Mutating an antibody Fv against an Lrp/AsnC family regulator

The target was an Lrp/AsnC family transcriptional regulator, with this sequence: MQSGNDSRMRAFILVHARPGKASGLAEQIRKIRGITAADAVTGDYDIIAVCEVADVKALGDLILDGLHRVEGIDKTSTCIVVG

The starting antibody Fv, numbered sequentially along each chain, was: VH: QVQLQQSGPRLVRPSQTLSLTCAISGDSISTKYGSWSWIRQSPSRGLEWLGRTLYFLQFLNYYAVSVKSRITVNPDTSRNQFTLQLNSVTPEDTALYYCARSYVFDRPRPGFDYWGQGTLVTVSS VL: QSALTQPASVSGSPGQSITISCTGTSSDIGGYNFVSWYQQHPDKAPKVLLYDVSKRASGVSSRFSGSKSGNTASLTISGLQAEDQADYHCSSFAEGNRFVFGGGTKLTVL

A model of the two together, with the target as the first chain:
Amino acid sequence: MQSGNDSRMRAFILVHARPGKASGLAEQIRKIRGITAADAVTGDYDIIAVCEVADVKALGDLILDGLHRVEGIDKTSTCIVVG
Amino acid sequence: QVQLQQSGPRLVRPSQTLSLTCAISGDSISTKYGSWSWIRQSPSRGLEWLGRTLYFLQFLNYYAVSVKSRITVNPDTSRNQFTLQLNSVTPEDTALYYCARSYVFDRPRPGFDYWGQGTLVTVSS
Amino acid sequence: QSALTQPASVSGSPGQSITISCTGTSSDIGGYNFVSWYQQHPDKAPKVLLYDVSKRASGVSSRFSGSKSGNTASLTISGLQAEDQADYHCSSFAEGNRFVFGGGTKLTVL
């Protein structure tokens, strides 16, 4: 049992890249503070990122200030871990 | 169709709190990724974004640095409206105040696509 | 002291093209692709013309176009008409989940 971080949030962020912009995008996303993993994937999304942040506000800030600065992201969809 | 209807007093004394209300019809204040802002306009400063309440899993508030210590934007889901409270006003807060809608996560984002009618607030003794 | 710098005024004759600049920093225009432009006639609320740098809002004439390069966004109005005489404002998303506006530009049609 880890002390001191029971209230942290984990989320999966599903990323659609703009056409022709997917190359190197996972590496750029991995550099964002709070992102613990980011991988290019097959299927309906181009990248799945994993993040761990303190609360909902920190998650919103990561998406708006962090991810939206990355060139090549079209849109995101956020899945909060609940169980 | 979306409409934003403003209400509130037009005259406020220095050091008091300016309070305005923006009532929303044709949309919900808790719409996913909805962003509900207060913007003011004066001859000396032009348009100035003051702050917003944003629905992302819960309401989150963001404020301009210039007013951060004095401003509160409050959503009210039961009345489908949001309010501006600006504390400790001075004559420099005299301006035409607008409320406005935007979305911040969805694409495309049409900027501030709906505006209230405007409320001219004078701060004077 | 607006966060974004616009010329105070521009003028043009009917049929000409004019361009209005909007200059910010890497913390706003340079860092995001969320620039919007608004037209404001006297005694009216601003009306969105362009968003996401270059996309026209519903019902906006193709005479209005937008672009950006580095920290500067531009609004171009081609085929200038008398009814284009108005104030024009730029806006950008800014670091810290904020929005910033330019000081506004008065367009006179001669």

All the structures and outcomes here were predicted by computation, and none was measured in an experiment.

The first trial paired heavy F56Q with light S27T. Heavy F56, in CDR-H2, lay against target V56, L59 and G60, while light S27 only grazed target R69. With these swapped in, the antibody ended up a far weaker predicted binder than the starting design, which remained the incumbent. It could not be placed reliably on the target. A polar glutamine probably suited that hydrophobic stretch of helix poorly, although neither mutation was tested alone.

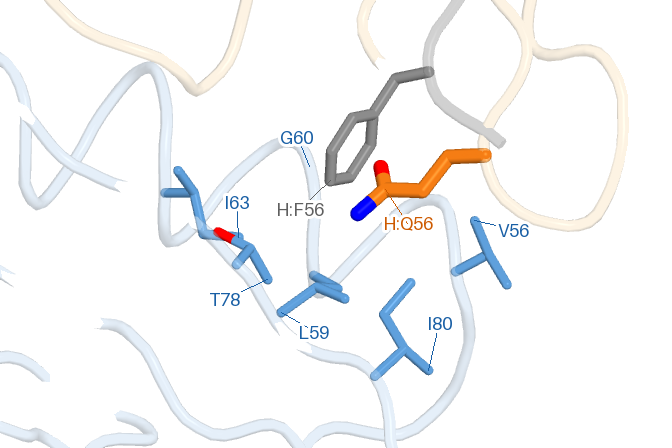
Heavy F56Q, with the old side chain in gray, the new one in orange, and target residues including V56, L59 and G60 in blue. Throughout, dashed lines are the polar contacts of just the one model drawn; the text counts only contacts that most of the models share.

The second trial combined heavy Q58F and light G31W. Heavy Q58 rested on target V56, and light G31 brushed target H68 and R69. Introducing the pair sharply lowered the predicted affinity and left no dependable binding pose. One or both of the bulky rings may have lacked room.

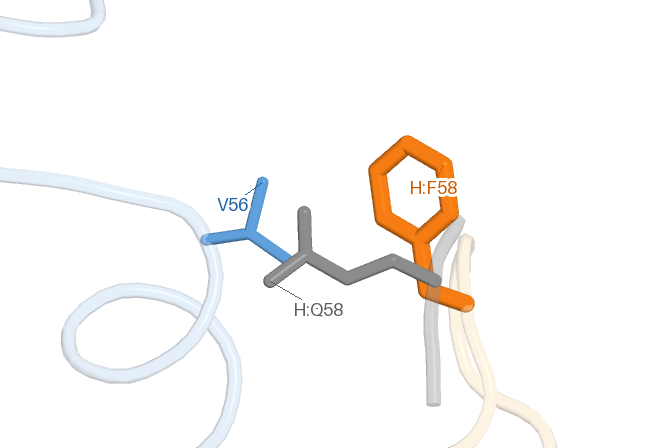
Heavy Q58F beside target V56.

The third trial made heavy R52Y and light S26Q, at positions that just reached target L64 and R69, respectively. Afterward, the modelled affinity was about level with the incumbent's, and the pair was not kept. The tyrosine still only skimmed target L64, and the glutamine found no stable partner. Elsewhere, heavy Y33, F56 and V104 gained contacts while light N97 lost its backbone hydrogen bond to target D65, with no evident net benefit.

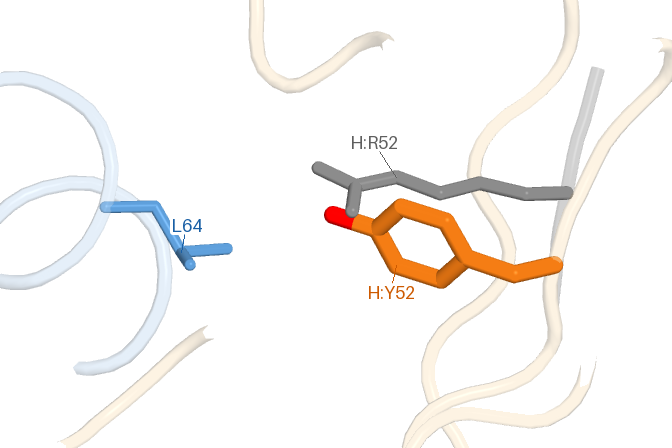
Heavy R52Y beside target L64.

The fourth trial tested heavy L54F and light N33L. Heavy L54 made glancing contact with target L64, as light N33 did with target R18 and E71. Relative to the incumbent, predicted binding was essentially unchanged. The phenylalanine now pressed against target L64 and the leucine against target E71, but this extra packing apparently added little, and the incumbent stayed.

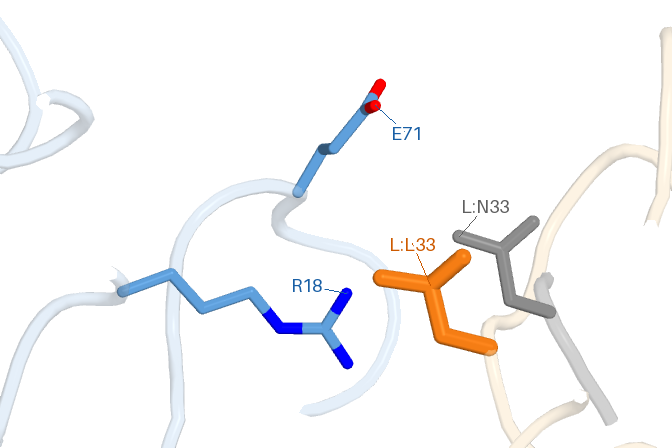
Light N33L with target R18 and E71.

The fifth trial brought in heavy F105G and light G96E. Heavy F105, in CDR-H3, lay on target I63 and L64, and the backbone of light G96 hydrogen-bonded to target D65. With both swapped in, the antibody was predicted to bind much like the incumbent, which it did not replace. The glycine only brushed target L64 and H68, while the glutamate kept the backbone bond. Light Y32 and F93 picked up contacts with target D65 as light N97 lost its own, perhaps making up for the missing ring.

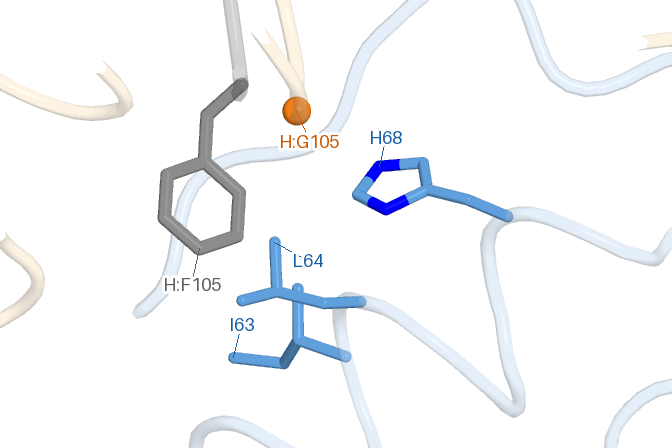
Heavy F105G with target I63, L64 and H68.

The sixth trial changed CDR-L3 with light F93R and E95S. Light F93 leaned on target L64, and light E95 formed a salt bridge with target R69. Introducing them kept the computed affinity about where it was, so the incumbent stood. The arginine hydrogen-bonded to target H68 and the backbone of target L64, while the serine hardly reached the target. The new contacts may have offset the lost salt bridge.

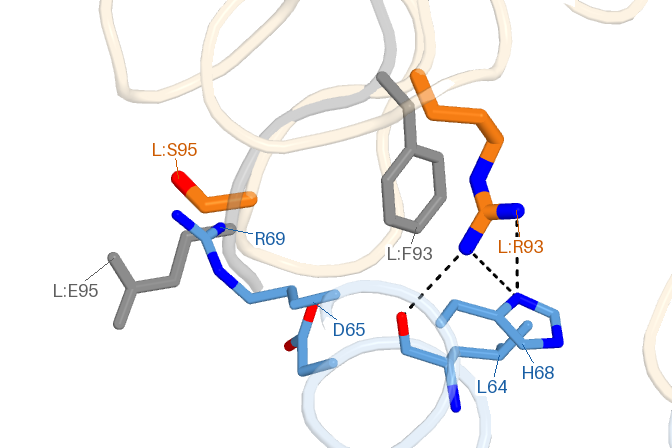
Light F93R and E95S with target L64, D65, H68 and R69.

The seventh trial used heavy L60K and V104W. Heavy L60 sat against target V56 and K57, and heavy V104 against target L64. After these mutations, the antibody showed a large loss in predicted affinity and had no reliable placement. The lysine may have been repelled by target K57, or the tryptophan may have been too big for a valine's space.

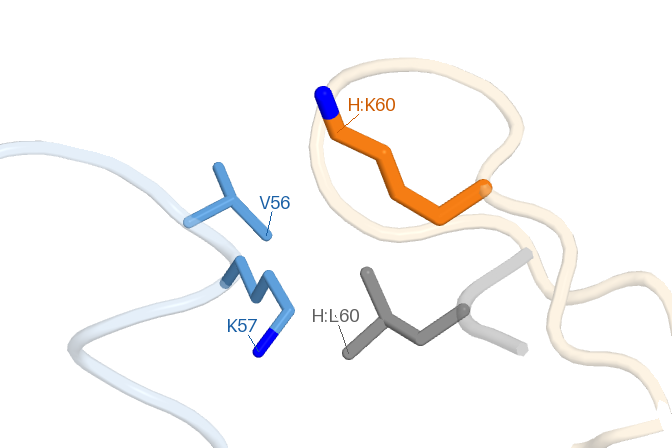
Heavy L60K with target V56 and K57.

The eighth trial joined heavy Q58F to light S26M. The original residues rested on target V56 and grazed target R69, respectively. Against the incumbent, modelled binding deteriorated severely, again without a trustworthy pose. Heavy Q58F had now fared badly with different partners, and light position 26 had tolerated glutamine, so the phenylalanine was the likelier cause.

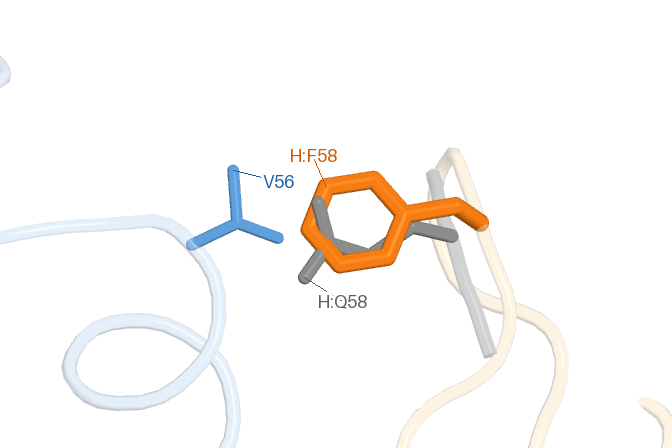
Heavy Q58F next to target V56.

The ninth trial paired heavy R109L with light N97R. Heavy R109 scarcely met target H68. Light N97 hydrogen-bonded to target D61, lay against target L64 and bonded through its backbone to target D65. Swapping in the pair produced a stronger predicted binder, and both mutations were carried forward in a new incumbent.

Light R97 stretched along target D61, L64 and D65 and formed salt bridges with the aspartates, which sat about a helical turn apart. A long, positive side chain plausibly suited this acidic patch despite the nearby positive charge of target K57. Heavy L109 still only skimmed target H68, but its share of the gain could not be separated. Other contacts shifted too: heavy Y33, F56 and V104 engaged target T78, I80 and H68, respectively, while heavy Y62, heavy F105 and light G96 let go of target D61, L64 and D65.

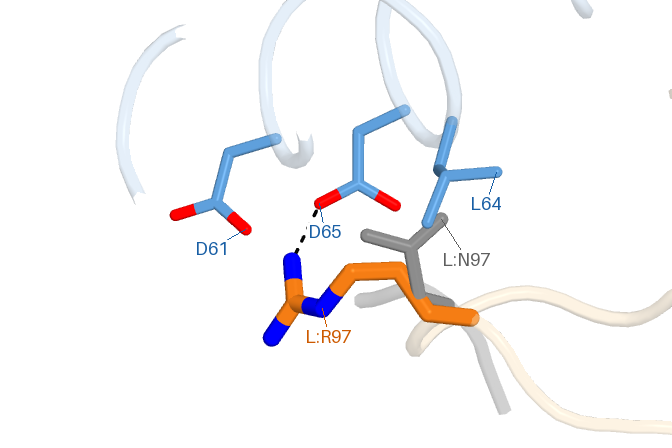
Light N97R with target D61, L64 and D65.

The tenth trial made heavy F105W and light F34Q. Heavy F105 now lay against target G60, I63 and T78, with a backbone hydrogen bond to target H68, which light F34 also touched. Introducing the pair lowered the expected affinity. The tryptophan kept the backbone bond but traded target T78 for L59, and the glutamine still met target H68. Heavy R107 lost its contacts with target H68 and V70, so the larger ring may have nudged the loop, though the contacts did not clearly explain the decline.

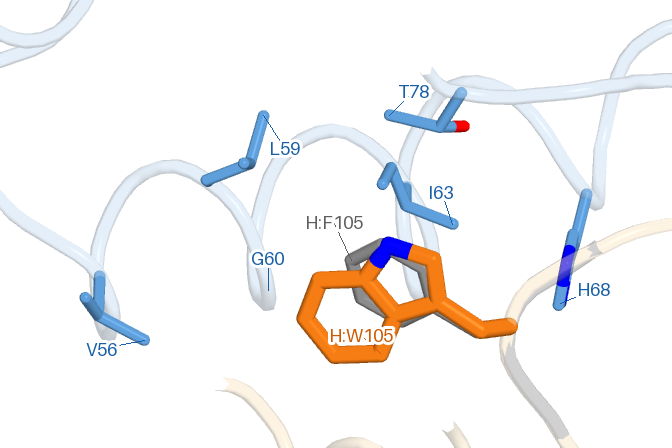
Heavy F105W with target L59, G60, I63, H68 and T78.

The eleventh trial tried heavy F105Y, at that same site by target G60 and I63, with light E95W, which replaced the salt-bridge partner of target R69. After the change, predicted affinity fell far below the incumbent's, and no convincing pose emerged. Since glycine and serine had earlier been tolerated at these positions, added bulk seemed a better explanation than lost contacts.

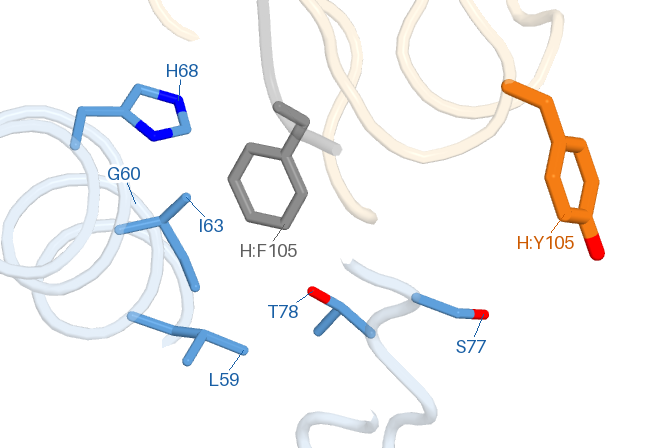
Heavy F105Y, laid onto the earlier design's pose, with target G60, I63, H68 and T78.

The twelfth trial altered neighbors in CDR-H2 with heavy F56Y and L57F. Both original residues sat against target V56 and I80, and heavy F56 also reached target L59. Compared with the incumbent, computed binding worsened greatly. The new rings held on to target I80 alone, and heavy Y62 and R107 lost contacts as well. This hydrophobic patch seemed to have little tolerance for an added hydroxyl, a larger neighbor, or the two together.

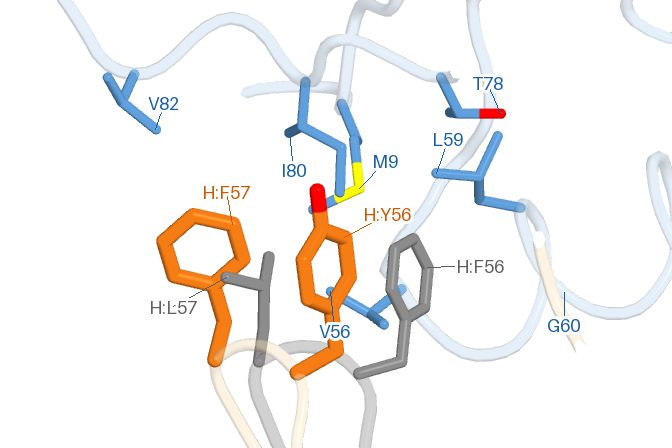
Heavy F56Y and L57F with target V56, L59 and I80.

The thirteenth trial combined heavy D106H and P108M. Heavy D106 lay along target T76 and S77 and hydrogen-bonded to the side chain and backbone of target T78, while heavy P108 brushed target D74 and K75. With these swapped in, the antibody became a much weaker predicted binder that could not be positioned with confidence. Histidine may have failed to reproduce the aspartate's bonds to the strand, and removing the proline may have loosened the loop.

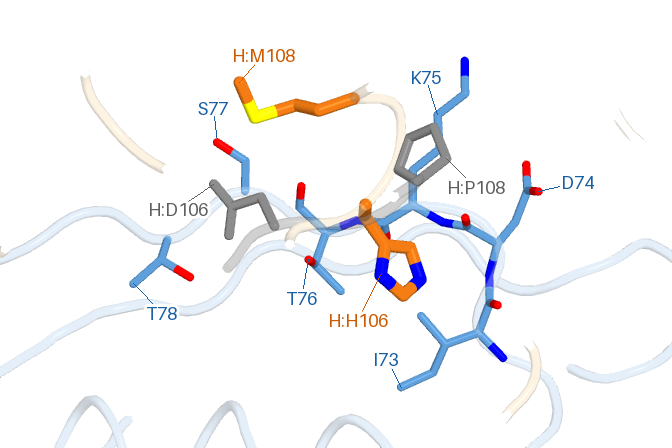
Heavy D106H and P108M, laid onto the earlier design's pose, with target I73 through T78.

The fourteenth trial tested heavy D106W and R107L. Heavy D106 held target T76 through T78. Heavy R107 lay against target H68, I73 and T76, hydrogen-bonded to the backbones of target L67 and V70, and paired its own backbone with that of target T76. Introducing the mutations cut the modelled affinity steeply and left the pose uncertain. Neither hydrophobic replacement was likely to recreate the side-chain hydrogen bonds in this polar network.

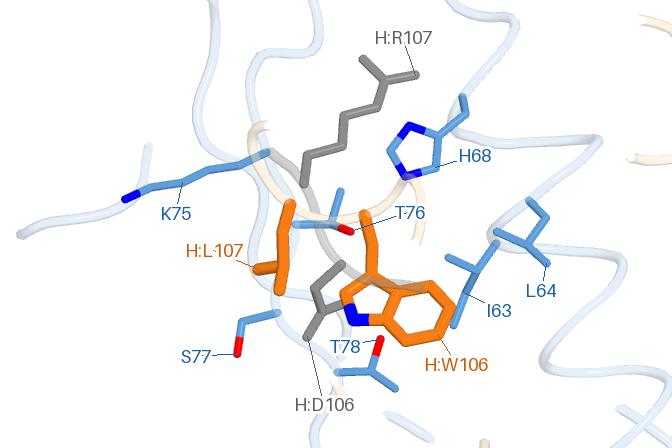
Heavy R107L and D106W with target H68 and K75 through T78.

The fifteenth trial made light F34A and F93L. Both phenylalanines leaned on target H68, and light F93 also touched target L64. After these mutations, the antibody showed a gain in predicted affinity and became the incumbent, so both were carried forward.

Light A34 had no lasting target contact, and light L93 kept only target H68. The backbone of light S26 gained a hydrogen bond to target R69, and those of light G96 and R97 bonded to target D65, although heavy R107 gave up some contacts. The smaller side chains may have let the light-chain loops settle more closely on the helix, but neither mutation could be credited alone.

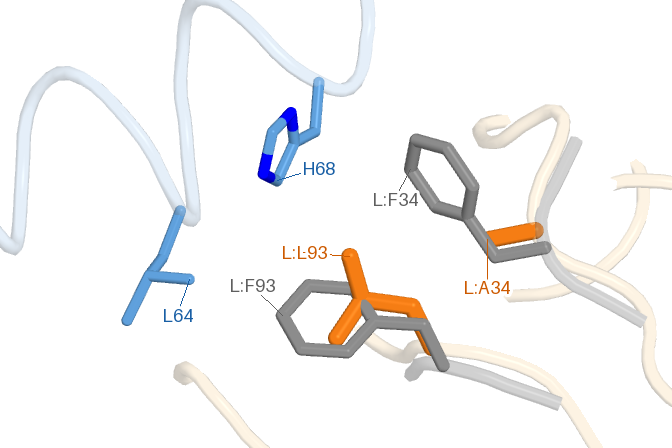
Light F93L and F34A with target L64 and H68.

The sixteenth trial used light Y32W and G96A. Light Y32 covered target H68 and R69 and hydrogen-bonded to the latter, while the light G96 backbone bonded to target D65. Relative to the incumbent, predicted binding deteriorated sharply. The tryptophan kept the packing but bonded to the backbone of target L64 instead, and the alanine only grazed target D65. Light S26 and E95 also lost their links to target R69, and light L93 left target H68. Because light position 96 had accepted glutamate in an earlier design, the larger ring was the more plausible source of disruption.

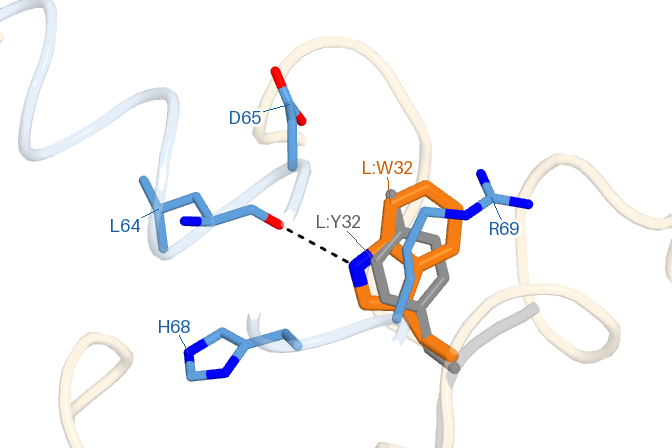
Light Y32W with target L64, D65, H68 and R69.

The seventeenth trial paired heavy Y33Q with D106Y. Heavy Y33 hydrogen-bonded to the backbone of target T78, and heavy D106 bonded to target T76 and T78. Swapping in the pair left a far weaker binder in the predictions. The glutamine made no stable contact, the new tyrosine merely brushed target H68 and T76, and heavy F105 and R107 lost backbone bonds to those same residues. The heavy chain appeared to have lost its hold on the strand, consistent with the other trials that replaced this aspartate.

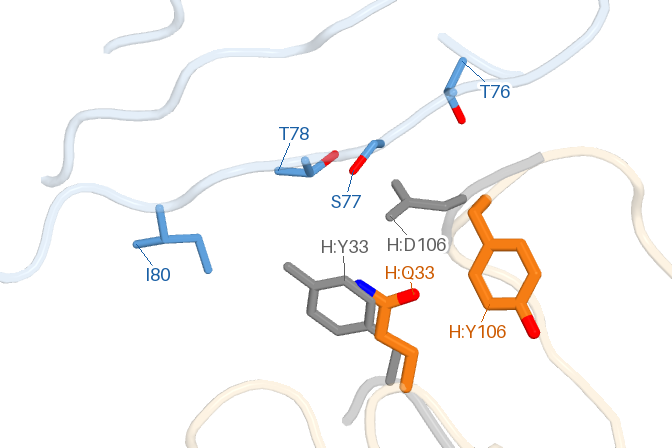
Heavy D106Y and Y33Q with target T76, S77, T78 and I80.

The eighteenth trial combined heavy F105L and light L93Y. Heavy F105 lay on target G60 and I63 and bonded through its backbone to target H68, against which light L93 rested. Introducing them greatly reduced the expected affinity. The leucine kept only target I63, and the tyrosine touched target L64 and H68. Heavy D106 lost its packing with target T78, and light R97 its backbone bond to target D65. Restoring a ring may have undone the light chain's closer fit, though the heavy mutation could also have contributed.

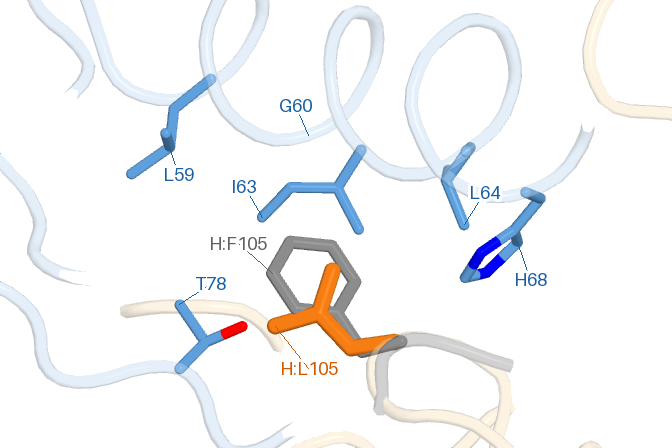
Heavy F105L with target G60, I63, L64 and H68.

The best design overall came from the fifteenth trial and carried heavy R109L with light F34A, F93L and N97R. It was predicted to bind far better than the starting antibody, with moderate confidence in the modelled interface. Its sequence was: VH: QVQLQQSGPRLVRPSQTLSLTCAISGDSISTKYGSWSWIRQSPSRGLEWLGRTLYFLQFLNYYAVSVKSRITVNPDTSRNQFTLQLNSVTPEDTALYYCARSYVFDRPLPGFDYWGQGTLVTVSS VL: QSALTQPASVSGSPGQSITISCTGTSSDIGGYNAVSWYQQHPDKAPKVLLYDVSKRASGVSSRFSGSKSGNTASLTISGLQAEDQADYHCSSLAEGRRFVFGGGTKLTVL

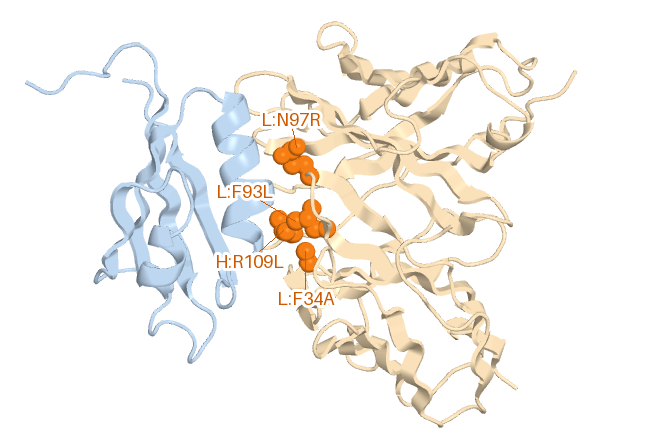
The final complex, with the target in pale blue, the antibody in pale orange and the side chains that differ from the start as orange spheres.

Along the target helix, the predictions favored a long, positive side chain at light 97, where arginine bridged target D61 and D65, accompanied by leucine at heavy 109. Around target H68 and R69, they favored the compact pair of light A34 and L93, with light Y32 retained. The hydrophobic patch of target V56, L59 and I80 was best served by heavy F56 and L57. The target strand from T76 to T78 called for hydrogen-bonding partners, supplied by heavy Y33, the short acidic heavy D106 and the backbone of heavy R107.

The predictions mostly disfavored added bulk: larger rings at heavy 105 or light 32, new rings at heavy 57, 58, 104 or 106, and a return to an aromatic residue at light 93. Designs with more polar residues at heavy 56 or 60 also fared poorly. Because mutations always came in pairs, these preferences remained inferences, but together they pointed toward matching the helix's charge, preserving the hydrogen bonds to the strand and leaving the loops room to fit.